A nanobody against Mucilaginibacter thioredoxin

The binder, a 124-residue nanobody, covered a patch of Mucilaginibacter thioredoxin made of two helical stretches, a short strand and the adjoining loops. Methionines and prolines made much of this surface nonpolar, with threonines and charged side chains alongside. All structures and binding effects here were computed, and none was measured.

Target sequence: MIKIIDKTNFRKKVLNGSGLQIARFCAEWSGPCQMMGPIYQEMFDHYSSRASFYKIDVDEAPFLKNQLGVIELPTLFFYKNGKVIEIVTGMTTREFLIEKIEKALNH

Starting nanobody: QVQLQESGGGLVQAGGSLRLSCAASEHTFIIFAMGWFRQAPGKEREFVAAIFLDDGIAYYADSVKGRFTISRDNAKRTQYLQMSSLKPEDTAVYYCAAMAFDPDNTSRRASLYWGQGTQVTVSS

Predicted structure:
């Protein structure tokens, strides 16, 4: 299952997590987020044994949104060893997202 | 640019059916997903259904699952929303949406394009 992140668990889960940690910033009202949600679920279903997947609601976690400078939704942050190694902003194709995940797994 | 034209809305009694159509015209842009949203008076626009064009897999909001079916005729560049077992709470303006990108833009960033909407009214 894709776990919910806010300011109380971001450090423990995302920054201190082992391996690839992927965090998606979205809002319930965002059409782009609603359209891309199924693709994110497919990535989780396919990659959950090799990466951790999280979701962050920008309306429930404004501190994180502001700290990371998130403006466009959806935005995906790829973390490894506490560092951002990739950012995917906006709507993308399934193929592009797979390419980014595979690259991040080999980072 | 992507332009979308909805049709097929109207008045129907509860329990009835309607089929909405959305024809797409795109110039150089690539559509990779299409969907439907709806907005009832005084409410926020909400997601209804989406279909991804690469694999044909559809996704539905819980409120319409089992009653609505989204499909696409690639030859006609038209998507359809078959609505069955309609309820008064399905009354809304229904908007066609498309996710598309300009293949000539190096960013490959997609945008969401909207139709003008078609009214569906379900009487009790």
């Amino acid at each position: 299952m894709i776990k919910i992140i806010d300011k109380t668990n971001f450090r423990k889960k995302v920054l201190n997590g082992s391996g690839l940690q992927i965090a998606r910033f979205c809002a319930e009202w965002s059409g782009p987020c609603q359209m891309m949600g199924p693709i994110y679920q497919e990535m989780f279903d396919h990659y959950s044994s090799r990466a951790s997947f999280y979701k962050i609601d920008v309306d429930e976690a404004p501190f994180l949104k502001n700290q990371l400078g998130v403006i466009e939704l959806p935005t995906l942050f790829f973390y490894k060893n506490g560092k951002v190694i990739e950012i995917v902003t906006g709507m993308t194709t399934r193929e592009f997202l797979i390419e980014k995940i595979e690259k991040a797994l080999n980072h | 640019q992507v332009q979308l034209q909805e049709s097929g809305g109207g008045l129907v009694q509860a329990g009835g059916s309607l089929r909405l159509s959305c024809a797409a015209s795109e110039h150089t842009f690539i559509i990779f997903a299409m969907g439907w949203f709806r907005q009832a008076p005084g409410k926020e626009r909400e997601f209804v259904a989406a279909i991804f064009l690469d694999d044909g897999i559809a996704y539905y909001a819980d409120s319409v699952k089992g009653r609505f079916t989204i499909s696409r005729d690639n030859a006609k560049r038209t998507q359809y929303l078959q609505m069955s077992s309609l309820k008064p709470e399905d009354t809304a303006v229904y908007y066609c949406a498309a996710m598309a990108f300009d293949p000539d833009n190096t960013s490959r960033r997609a945008s969401l394009y909207w139709g003008q909407g078609t009214q569906v009214t379900v009487s009790s």

Numbering ran sequentially along each chain, without an antibody scheme. Every trial made substitutions in the parent sequence, meaning the best binder up to that point.

Trial 1 was M34A+A50W. The binder's M34 in CDR1 had only grazed target M35, while A50 in CDR2 had packed against it. If tested, this variant should fall far behind the parent sequence. No reliable binding pose emerged. Tryptophan may have been too large for the space beside target M35, though losing a methionine that normally supports the nanobody core could also have mattered.

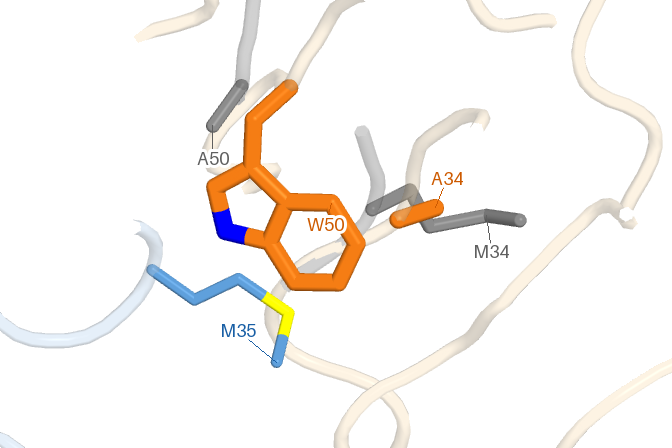
M34A+A50W beside target M35, with old side chains gray, new ones orange and target residues blue. In every panel, a dashed line is a polar contact in that particular model; the description keeps to bonds found in a majority of the models.

Trial 2, F32Y+F101Y, added a hydroxyl to two binder rings. F32 in CDR1 had rested on target T92 and T93, and F101 in CDR3 on T93. The model suggested higher affinity, and the variant became the parent sequence. Both tyrosines packed on T93, and Y32 hydrogen-bonded to the backbone and side chain of target R94. Binder R108 also gained a backbone hydrogen bond with target T92, while binder M99 traded target M35 for T92. The bonds from Y32 offered a likely explanation, although neither substitution was tried alone.

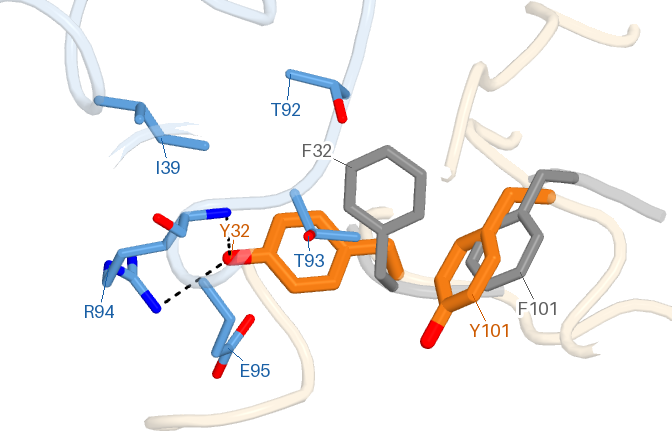
F32Y+F101Y near target T92, T93 and R94.

Trial 3 was Y32F+Y59I. Binder Y32 had held target T93 and R94, and Y59 in CDR2 had lain against target P38. This variant may well bind far less tightly than the parent sequence. F32 packed on T92 and T93 but had no hydroxyl for R94, and I59 still reached P38. The lost hydrogen bonds probably contributed, as might the smaller surface of isoleucine.

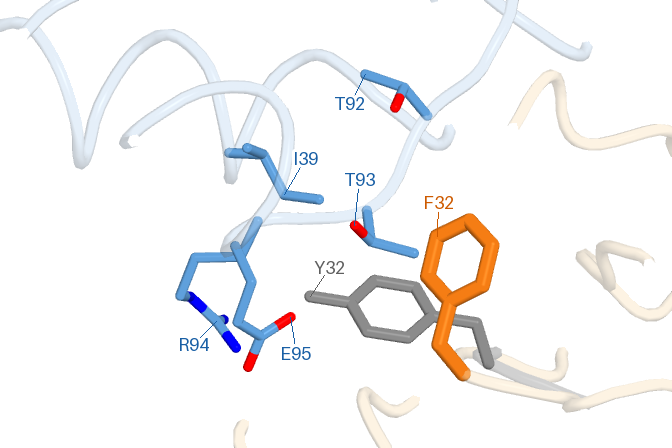
Y32F near target T92, T93 and R94.

Trial 4, M99Y+A110V, changed two CDR3 residues. M99 had nestled against target M36, M91 and T92, while A110 had packed on target M91 and shared a backbone-to-backbone hydrogen bond with it. My read was a probable large loss in affinity. The complex had no trustworthy pose. A rigid ring and a branched valine may each have crowded M91 where a flexible methionine and a small alanine had fitted.

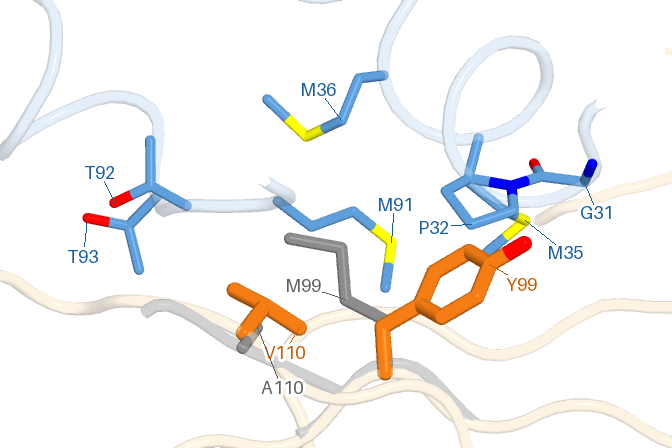
M99Y+A110V laid onto the earlier design's pose, near target M36, M91 and T92.

Trial 5 was M99E+S107R, again in CDR3. Binder M99 had contacted target M36, M91 and T92, and S107 had just brushed target T92 and F96. In a test, the pair should come out far behind the parent sequence. The prediction settled on no dependable pose. Burying a glutamate among methionines, with no opposite charge to meet it, seemed the likelier problem.

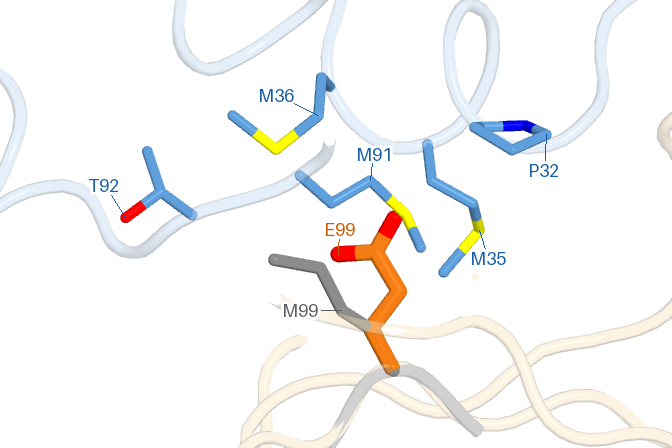
M99E laid onto the earlier design's pose, near target M35, M36 and M91.

Trial 6, A50P+Y59E, altered the CDR2 residues that had packed on target M35 and P38, respectively. The model put affinity lower than before. P50 kept the M35 contact, but E59 hardly reached P38, and the backbone hydrogen bond from binder R108 to target T92 disappeared. Glutamate was probably a poor replacement for a ring lying on proline, especially near the acidic target E42. Proline could also have strained the binder's backbone.

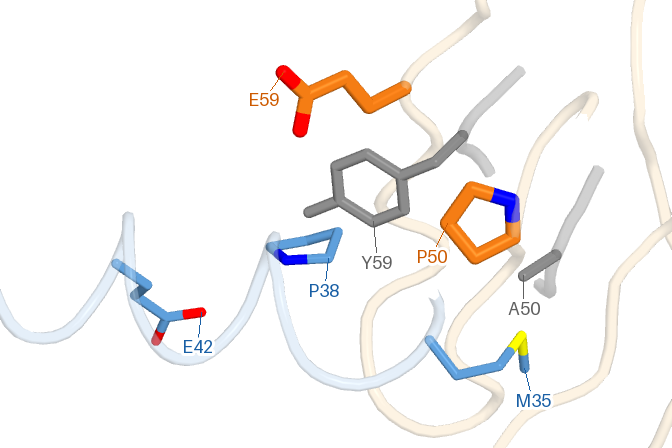
A50P+Y59E near target M35, P38 and E42.

Trial 7 was G35I+Y59F. The binder's G35 in CDR1 had made only glancing contact with the target's M35, and Y59 had covered target P38. The variant may well bind much more weakly than the parent sequence. It gave no credible pose. Phenylalanine preserved the ring, so I suspected isoleucine of filling space that target M35 needed, though the missing hydroxyl could not be excluded as a cause.

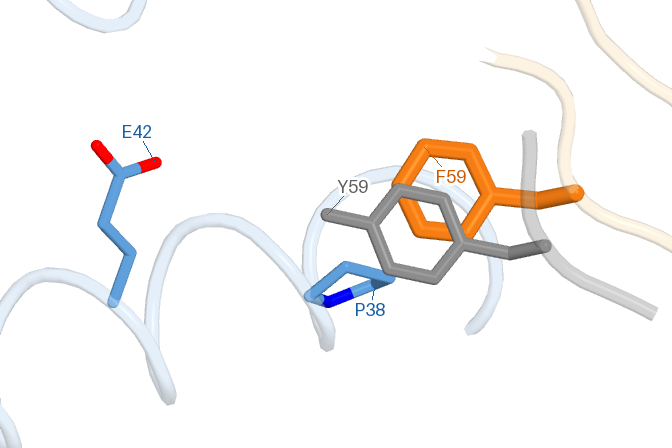
Y59F near target P38 and E42.

Trial 8 was A33L+L112Q. A33 in CDR1 had lightly touched target M35, whereas L112 in CDR3 had packed against target G31, P32, M35 and M91. I read the prediction as a steep drop in affinity. No convincing pose remained to inspect. Glutamine would have put a polar amide on a greasy patch, and leucine would have added bulk beside M35, so either could have been responsible.

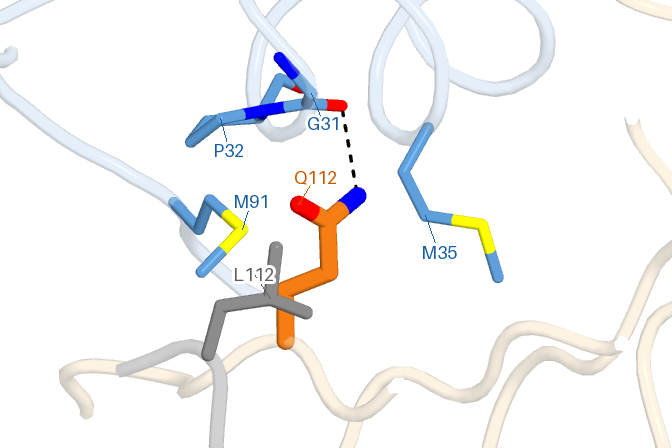
L112Q near target G31, P32, M35 and M91.

Trial 9 was S107R+R109K in CDR3. S107 had skimmed target T92 and F96. R109 had formed a salt bridge with target E72, packed on target T89 and hydrogen-bonded to its backbone. If tested, this variant should come out ahead, and it became the parent sequence. R107 packed on F96 and made a backbone hydrogen bond with T92, while K109 kept the salt bridge and hydrogen-bonded to T89. Arginine's long side chain plausibly covered surface that serine could not, though lysine's share was unknown. Its presence here also pointed to M99E as the trouble in trial 5.

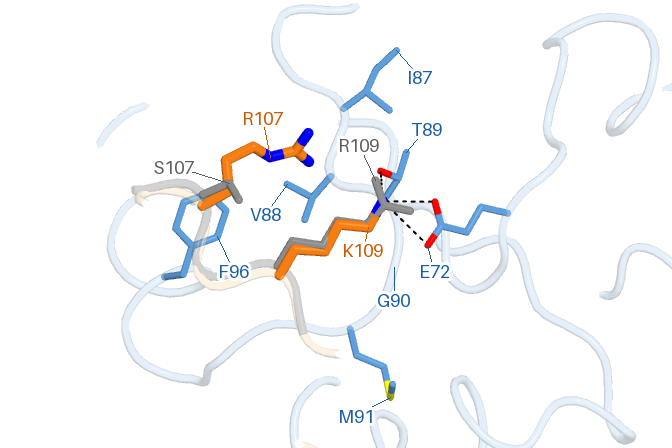
S107R+R109K near target E72, T89 and F96.

Trial 10 was Y59W+R108Q. In the current parent sequence, Y59 had packed on target P38 and hydrogen-bonded to E42. R108 in CDR3 had lain on target T93 and made a backbone hydrogen bond with T92. The model suggested reduced affinity. W59 reached target M35, P38 and the backbone of Q34, and Q108 hydrogen-bonded to T93. The bond to E42 was gone, however, as were those from binder positions 107 and 108 to T92. The new contacts apparently did not make up for these.

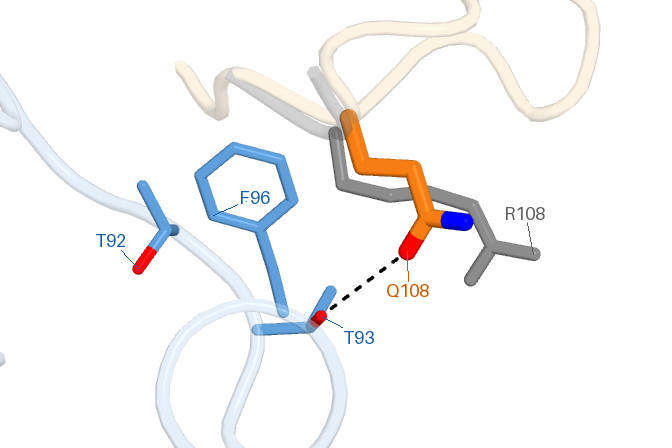
R108Q near target T92, T93 and F96.

Trial 11, Y32F+R107S, restored two starting residues. Binder Y32 had touched target I39 and T93 and bonded to R94, while R107 had engaged target T92 and F96. This variant may well bind less tightly than the parent sequence. F32 lost I39 and R94, and S107 scarcely met the target. That supported a role for Y32, R107 or both in the earlier predicted gains, without separating them.

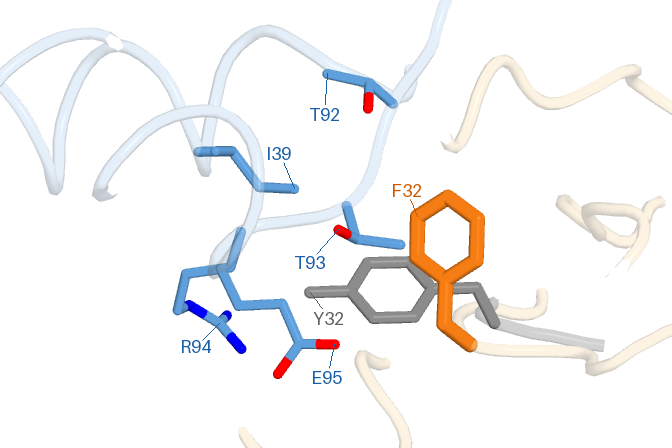
Y32F near target I39, T93 and R94.

Trial 12 was D54S+L112M. D54 in CDR2 had formed a salt bridge with target R94 while sitting near the like-charged E95, and L112 had covered target G31, P32, M35 and M91. My read was that affinity probably fell sharply. S54 made no lasting contact, whereas M112 kept all of leucine's partners. The lost salt bridge was the more visible cause and may have outweighed any relief from repulsion by E95, although methionine might also have fitted less well.

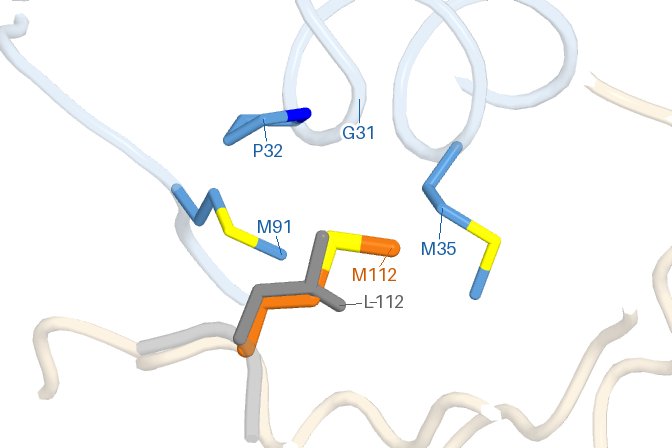
L112M near target G31, P32, M35 and M91.

Trial 13 was D55P+M99K. D55 in CDR2 had paired with target R94 despite the nearby negative charge of E42, and binder M99 had sat against target M36, M91 and T92. Put to a test, the variant should trail the parent sequence by a wide margin. No pose was predicted with confidence. Lysine, like glutamate earlier, would have placed a charge among methionines, while proline removed a partner for R94 and may have distorted the loop.

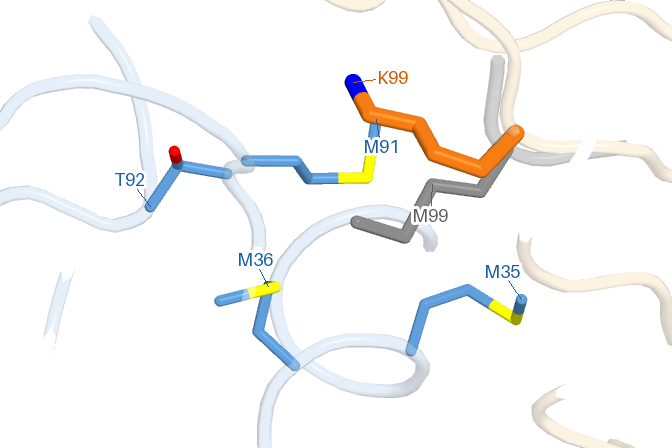
M99K laid onto the earlier design's pose, near target M35, M36 and M91.

Trial 14, Y32L+F52L, replaced two binder rings. Y32 had contacted target I39, T93 and R94, and F52 in CDR2 had packed on I39. The model left affinity lower than before. L32 kept only T93, while L52 touched target P38 and I39. Binder R108 found a salt bridge with target E99, but both it and R107 lost their backbone hydrogen bonds with T92. Like phenylalanine, leucine at position 32 could not hydrogen-bond to R94, which probably contributed.

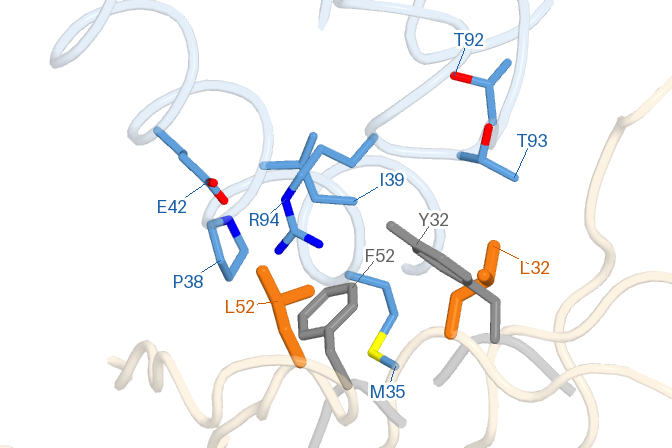
Y32L+F52L near target P38, I39, T93 and R94.

Trial 15 was Y32S+D55S. Both binder residues had engaged target R94, Y32 through hydrogen bonds and D55 through a salt bridge. The variant may well bind far more weakly than the parent sequence. Neither serine held a stable contact, and binder R107 and K109 lost their hydrogen bonds to target T92 and T89. A hydroxyl at position 32 seemed to need the reach of the ring, though the missing aspartate could also explain much of the loss.

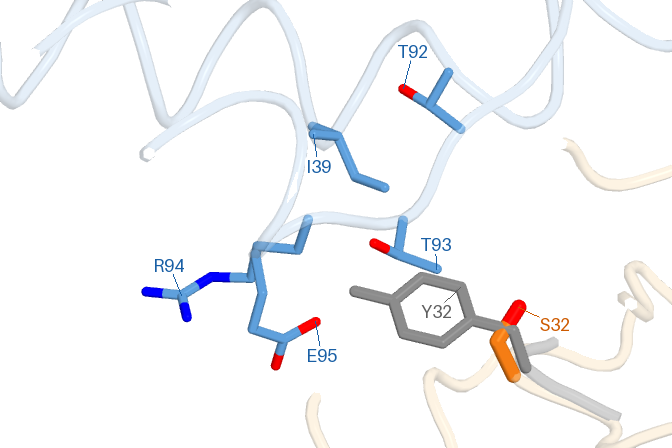
Y32S near target I39, T93 and R94.

Trial 16 was M99I+R108T in CDR3. M99 had packed on target M36, M91 and T92, and R108 had engaged target T92 and T93. I read this as a probable large loss in affinity. I99 touched target M35 and M91 but missed M36 and T92, while T108 had no persistent contact. Nonpolar character alone may have been insufficient at position 99 without methionine's length and flexibility, but the shortening at 108 confounded that inference.

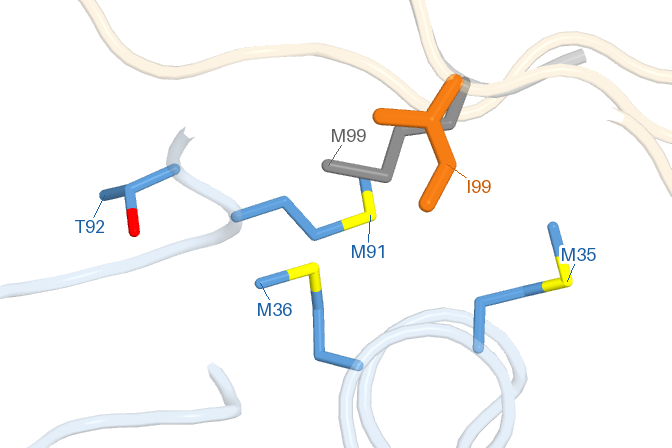
M99I near target M35, M36, M91 and T92.

The best design overall came from trial 9 and carried F32Y+F101Y+S107R+R109K. Its predicted binding was far better than that of the starting nanobody, with moderate confidence in the modelled interface.

Final nanobody: QVQLQESGGGLVQAGGSLRLSCAASEHTFIIYAMGWFRQAPGKEREFVAAIFLDDGIAYYADSVKGRFTISRDNAKRTQYLQMSSLKPEDTAVYYCAAMAYDPDNTRRKASLYWGQGTQVTVSS

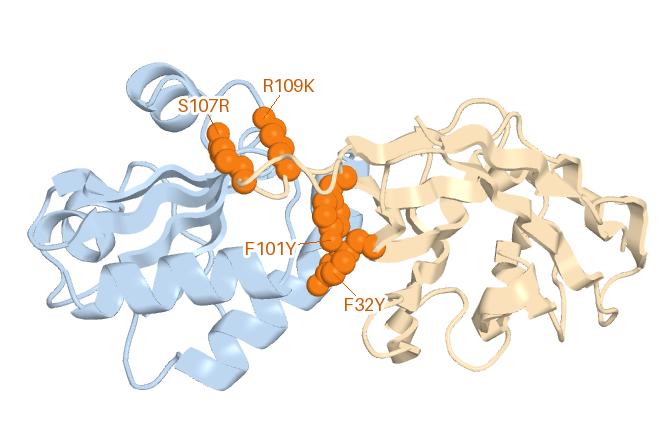
The whole final complex, with the target pale blue, the binder pale orange and side chains that differ from the start as orange spheres.

The predictions favored a close nonpolar fit over target M35, M36 and M91, supplied by binder M99, L112 and the small A50 and A110. Framework F37 and F47 covered target Q34 and its surroundings, although they were never varied. Around this center, the predictions favored Y32, D54 and D55 converging on target R94, aromatic F52 on target I39, and Y59 spanning target P38 and E42. In CDR3 they favored Y101 on target T93, long arginines at 107 and 108 along target T92, T93 and F96, and a positive residue at 109 facing target E72.

They disfavored charge at binder position 99, a polar residue at 112, added bulk at 33, 35, 50 or 110, and removal of the partners of target R94. Because every trial paired two substitutions, these preferences remained inferences about individual positions.